# Designing a minibinder against a bacterial phosphoserine phosphatase

The target is a bacterial phosphoserine phosphatase, an enzyme that converts phosphoserine to serine. The site spans a strand, neighbouring helices and a long stretch of loop, and mixes exposed hydrophobic side chains with charged ones.

Target sequence: MSRLDAVIFDLDGTLVRYHGVEFESSWGALAVAAGVSERSQELFREYFARKDAYAEWVAKEAKLLEGVCVAHICKRIFPPPYAQGVMRAVQQLKGLYTLGILSSGVDLVADRVASDLGLDFAWANRLLVSKGCFTGVSKTVVGLWSKGQVLETLAQEHGLALDRICFVGDNVNDLPALERVGLAIAANPKDDRLREVADHVIDDFALLPGLIRQYEAASLAA

Starting binder, 66 residues: MKVDISKVKQISEEEYIELMKKDAKFVNLKIVRLADNLTIKFYRLDGELYSTVDDGDNYYYYKIEE

Folding the sequences together gives this model.
Amino acid sequence: MSRLDAVIFDLDGTLVRYHGVEFESSWGALAVAAGVSERSQELFREYFARKDAYAEWVAKEAKLLEGVCVAHICKRIFPPPYAQGVMRAVQQLKGLYTLGILSSGVDLVADRVASDLGLDFAWANRLLVSKGCFTGVSKTVVGLWSKGQVLETLAQEHGLALDRICFVGDNVNDLPALERVGLAIAANPKDDRLREVADHVIDDFALLPGLIRQYEAASLAA
Amino acid sequence: MKVDISKVKQISEEEYIELMKKDAKFVNLKIVRLADNLTIKFYRLDGELYSTVDDGDNYYYYKIEE
């Protein structure tokens, strides 16, 4: 009689935390590692407020990386800076729930994190690689401001019901997803609005399995 | 995920890139880590099943007939 079937995580600022990195995202991490941070910041300033232009923004970020050796990037950005308690928490949830990532960040990082943690899937934006280098070609999968709608699509594609999903996020672009799920968790939130929307706030993922257990037990009491 | 090996056909990297350039619906399905440096990713492009194998040195691309 489980109340949940899945736990879906945001990536940047949630599973991984970029302390001391100019950008707080996998886009920023790649840009710094590739030596194009200034150009990437200019794109951020141009596109952040343009909610209808994320695919254009992704394409331009990808173009900055054209010809960059993927191995060169990986040496600089991996292992990812996991948030406190992530590895332990995920190990306790494996086998009990479907586990996935929903991120407006970059597939290189999302896929590495999913592999490291043994998650079932990762939805992120795709930067195509050929002969070990970024091609400058991209495919947008997850818009920055469309996570609510993308979560609905993700749920449909994976046979999940929104009210049976636990979503974990950290920032305002996660609000649409947090508002749609059965259990909403704010991890190290960047904005007070997440504290208002979320069912719980954590700063250590070690707390997450216990919060899920409490949620499951509350159903039994009803 | 269970895959009938007889229905797996390798495609070239060029074919993969041309498929990804299309305005096609991409759906991540599963990531399987078989070793520290061996990962298989399963996904759909417009409903057709594909996989990518990363062996730490190279990428290999496959279309999987269902």

Every structure and every verdict on binding here comes from computation, not measurement.

At the start, the binder's first helix lies against the target loop carrying R126, L128, S130, V137 and K139. Its second strand runs along target residues D120 to W123, and its third reaches target D111. Each trial modifies the parent sequence, meaning the best design so far. Substitutions are always in the binder, and residues numbered above 100 always belong to the target.

## Trial 1: D23S+D57F

The predicted effect of D23S+D57F on binding, judged against the starting design, is a large improvement. Loop residue D23 only grazes target K139, whereas S23 makes a backbone hydrogen bond to it, replacing those from binder K22 and A24. Position 57, in another loop, has no lasting target contact before or after. Serine may seat its loop better around K139, although neither substitution is tested alone. Both enter the parent sequence.

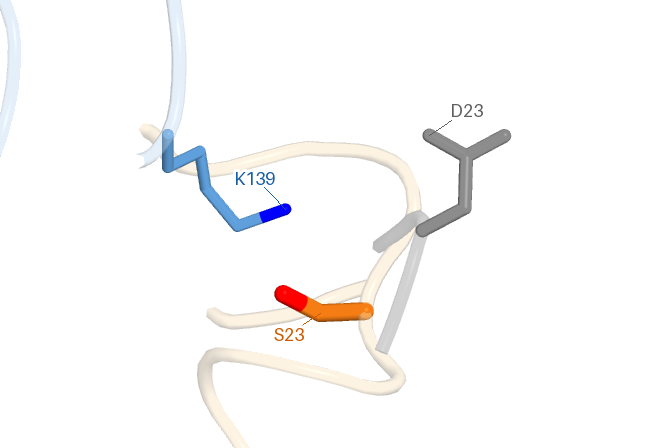
D23S beside target K139, with the old binder laid onto the new pose, the old side chain gray, the new one orange and the target blue. The close-ups each come from a single predicted structure, whose polar contacts are dashed; the text counts only contacts that most of the models share.

## Trial 2: F26R+I31V

Assuming the binder acquires F26R+I31V, the complex is predicted to be far less stable. In the parent's second strand, F26 rests against target R126 and K139, while I31 touches D111 and F121 and pairs its backbone with D120. The variant has no reliable pose. A plausible cause is that arginine brings positive charge between two positive target residues, though the smaller valine may also cost packing.

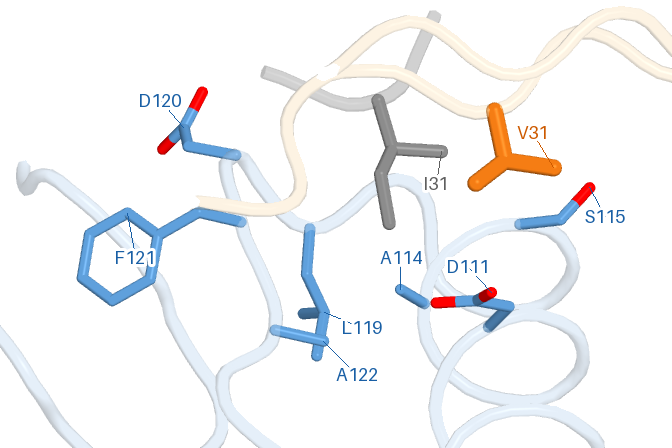
I31V with target residues including D111, D120 and F121.

## Trial 3: M20L+L29F

With M20L+L29F applied, predicted binding is greatly reduced. Helix residue M20 lies across target R126, L128 and K139, while L29 in the second strand merely brushes D120, F121 and H158. The variant cannot be placed with confidence. Branched leucine may fit the loop less well than flexible methionine, or phenylalanine may crowd the strand.

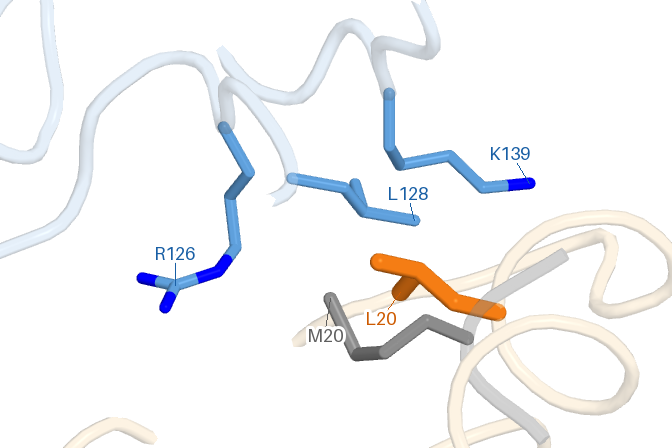
M20L with target R126, L128 and K139.

## Trial 4: K21R+I31L

K21R+I31L is expected to leave affinity about the same. Arginine in the helix meets target V137 just as lysine does. L31 keeps the backbone bond to D120 and the contact with D111, trading F121 for A114 and S115. These conservative changes appear tolerable together, but the parent sequence stays as it is.

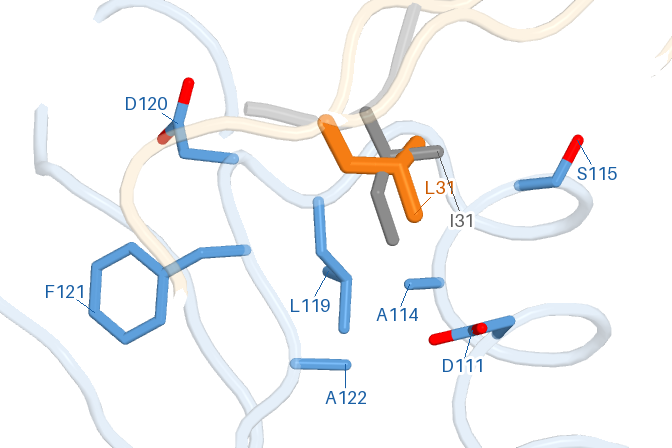
I31L among target residues including D111, A114, S115, D120 and F121.

## Trial 5: I17F+R33Q

Judged against the parent sequence, the computed effect of I17F+R33Q is a reduction in binding. F17 keeps the helix's contact with target L128 and adds T135. In the second strand, Q33 exchanges a salt bridge with D116 for a hydrogen bond and packing with S115. Elsewhere, binder Y59 gains contact with V129, and E13 loses its bond to the K131 backbone. The added contacts apparently fail to repay the lost ones.

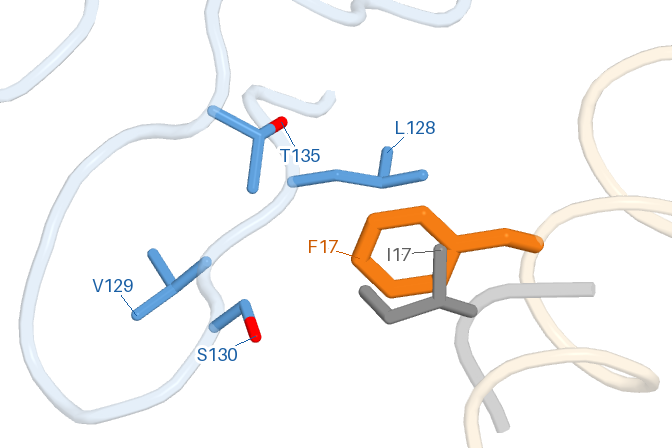
I17F with target L128, V129, S130 and T135.

## Trial 6: K21E+R33M

If the binder takes on K21E+R33M, the modelled complex is much less stable. In the parent, K21 leans on target V137 and R33 pairs with D116. No dependable pose emerges for the variant. Removing two positive charges and adding a negative one may suit this partly acidic site poorly.

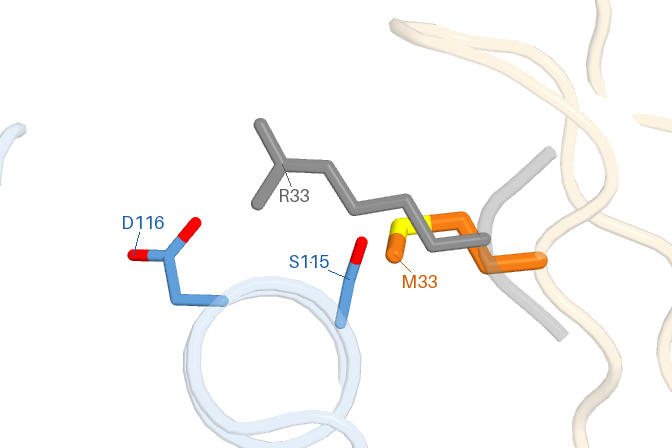
R33M beside target S115 and D116.

## Trial 7: M20Y+I31F

With M20Y+I31F in place, binding is predicted to fall sharply. Y20 retains methionine's contacts and adds a hydrogen bond to the target R126 backbone. F31 retains isoleucine's contacts and adds A114, while binder Y16 now reaches L128. The contacts do not explain the loss. Strain from the bulkier rings is one possibility.

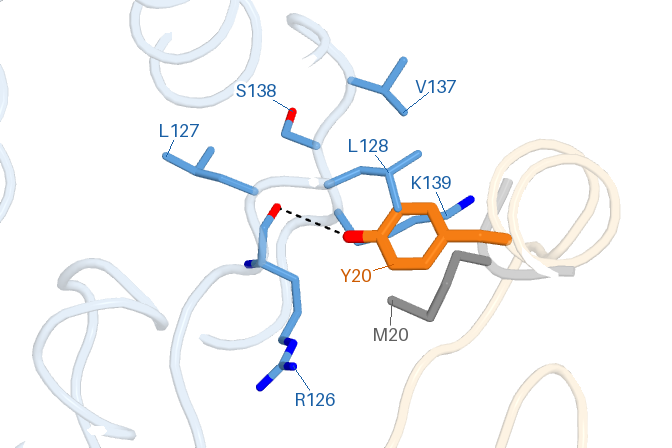
M20Y with target loop residues including R126, L128 and K139.

## Trial 8: E13M+R33L

E13M+R33L is expected to lower affinity greatly. In the parent, helix residue E13 hydrogen-bonds to target S130 and the K131 backbone, and R33 forms its salt bridge with D116. Hydrophobic side chains can make none of these bonds, which may account for the result, although the variant's placement is uncertain.

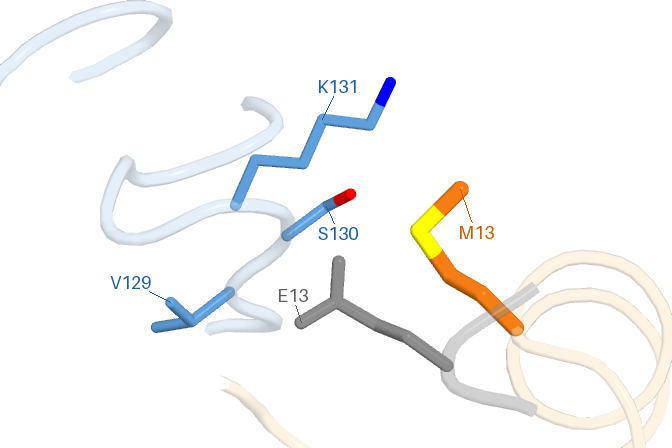
E13M with target V129, S130 and K131.

## Trial 9: E13Y+L29I

The predicted effect of E13Y+L29I, relative to the parent sequence, is a large reduction in binding, with no trustworthy pose. Tyrosine removes the carboxylate that engages target S130 and K131, so loss of E13 is again a suspect. However, L29 is also replaced in unfavorable trial 3, and may matter more than its faint target contacts suggest.

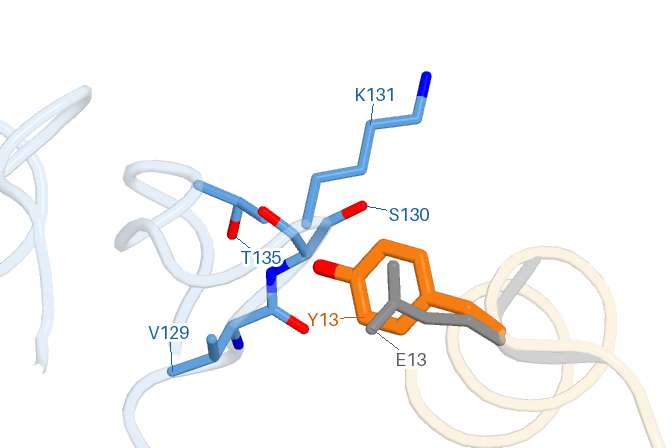
E13Y laid onto the earlier design's pose, near target V129, S130, K131 and T135.

## Trial 10: F26Y+R33K

Assuming the binder acquires F26Y+R33K, the complex is predicted to be more stable. Y26 keeps a ring against target R126, adds a hydrogen bond to it, and contacts V141 in place of K139. K33 loses the D116 salt bridge and only skims S115 and D116, while binder N28 gains contact with F121. The new hydroxyl is a plausible source of the gain, though it is not tested separately, and the salt bridge seems dispensable here. Both substitutions are carried forward.

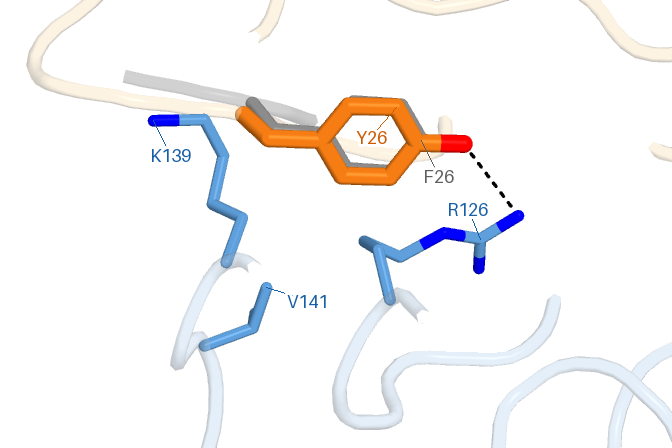
F26Y with target R126, K139 and V141.

## Trial 11: K25I+K30M

With K25I+K30M applied, computed binding is much weaker. The parent's lysines both form salt bridges, loop residue K25 with target E157 and strand residue K30 with D120. The variant has no well-defined pose, and losing one or both charge pairs is a likely reason.

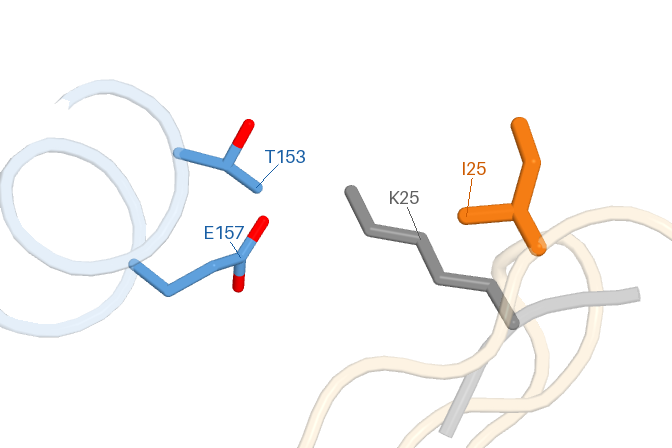
K25I beside target T153 and E157.

## Trial 12: I17L+K30R

I17L+K30R is expected to leave affinity essentially intact. L17 still meets target L128 and also touches S130, while R30 preserves the salt bridge with D120. Keeping each position's chemical character seems to be enough. Without a clear gain, neither substitution is kept.

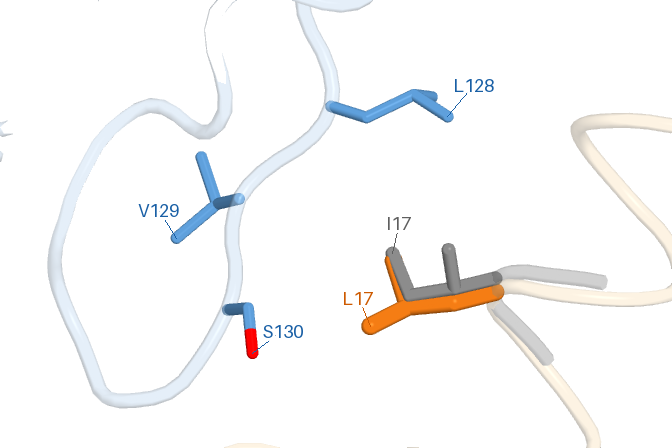
I17L with target L128, V129 and S130.

## Trial 13: I17F+K25M

Against the parent sequence, the modelled effect of I17F+K25M is a large loss of binding. The pair enlarges the side chain next to target L128 and removes the charge facing E157, and the resulting pose is unreliable. Both I17F and the removal of K25 appear in earlier unfavorable pairs, so either could be responsible.

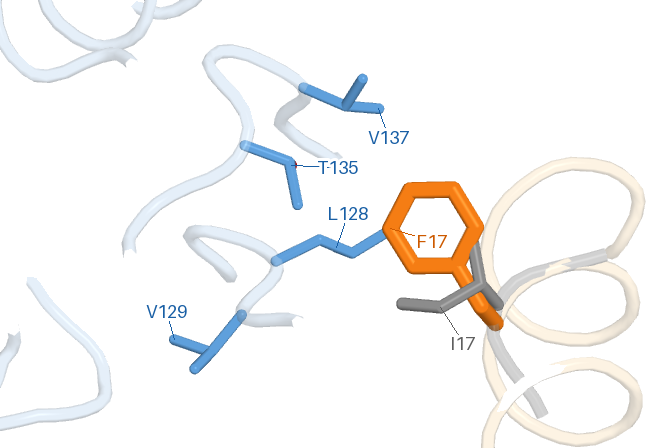
I17F with target L128, V129, T135 and V137.

## Trial 14: K41I+S51A

Once the binder carries K41I+S51A, the predicted complex is more stable. K41, in the third strand, forms a salt bridge with target D111 but also sits near positively charged R126. I41 rests against D111 without any charge, so relief of repulsion may outweigh the lost bridge. Binder N28 gives up its F121 contact. Position 51, in the fourth strand, makes no persistent target contact as either residue, but could act through the fold. Both substitutions join the parent sequence.

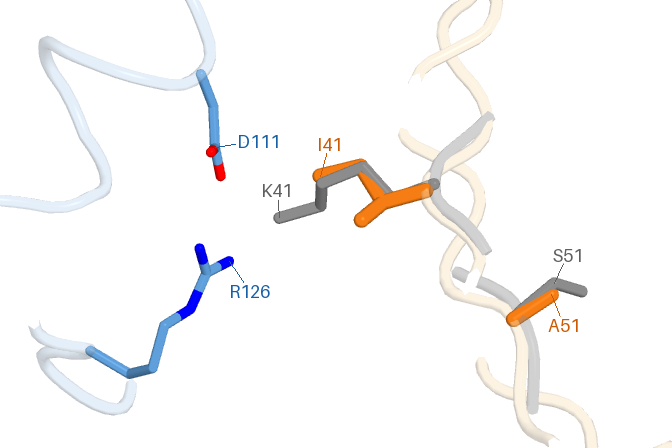
K41I+S51A with target D111 and R126.

## Trial 15: K33Y+Y59Q

With K33Y+Y59Q applied, binding is predicted to be reduced. Where K33 hardly reaches target S115, Y33 lies against A114, S115 and G118 and hydrogen-bonds to the backbones of A114 and L119. In the fifth strand, Q59 loses tyrosine's light touch on V129. Binder I31 shifts its packing from A122 to D120, and the hydrogen bonds from E13 to K131 and from T39 to S115 disappear. The local gain may come at the expense of the wider fit, and the pair is dropped.

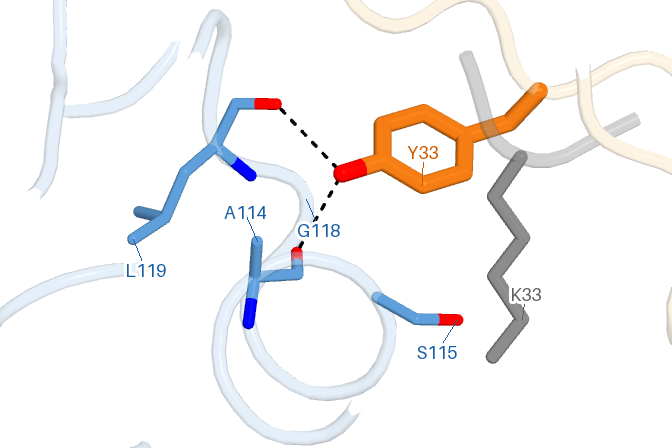
K33Y with target A114, S115, G118 and L119.

## The best design

The best design comes from trial 14 and carries D23S+F26Y+R33K+K41I+S51A+D57F. It is predicted to bind far better than the start, and its interface is modelled with confidence.

Final sequence: MKVDISKVKQISEEEYIELMKKSAKYVNLKIVKLADNLTIIFYRLDGELYATVDDGFNYYYYKIEE

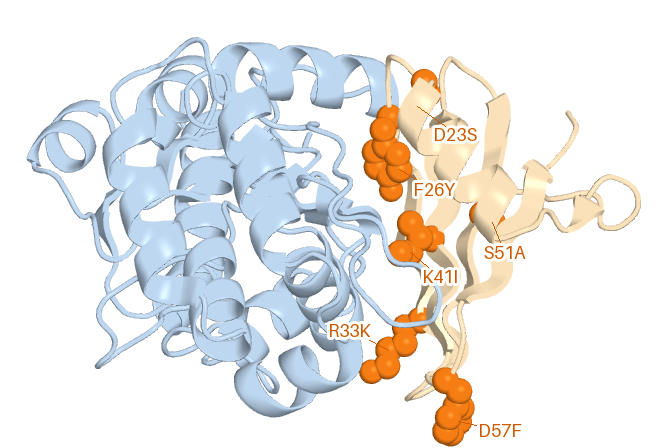
The whole final complex, with the target pale blue, the binder pale orange and the side chains that differ from the start as orange spheres.

## What this target wants from a binder

The predictions favor a strand held along target D120 to W123, with hydrogen bonds from binder N28 and the I31 backbone, and V27 against W123. An aliphatic side chain suits position 31, where leucine also appears acceptable. Around target R126 and K139, they favor flexible methionine at 20, small polar serine at 23 and an aromatic ring at 26, tyrosine in the best design. Uncharged isoleucine suits nearby position 41.

Around this centre, the favored side chains are polar: glutamate at 13 for target S130 and K131, threonine at 39 for S115, and positive residues at 25 and 30 for E157 and D120. The best-predicted designs also keep a positive residue at 21 and 33.

The predictions discourage hydrophobic replacements for those charged side chains, positive charge near target R126, and aromatic bulk at 17, 20, 31 or 33, even where it adds contacts. Because all substitutions come in pairs, each single-position preference remains an inference.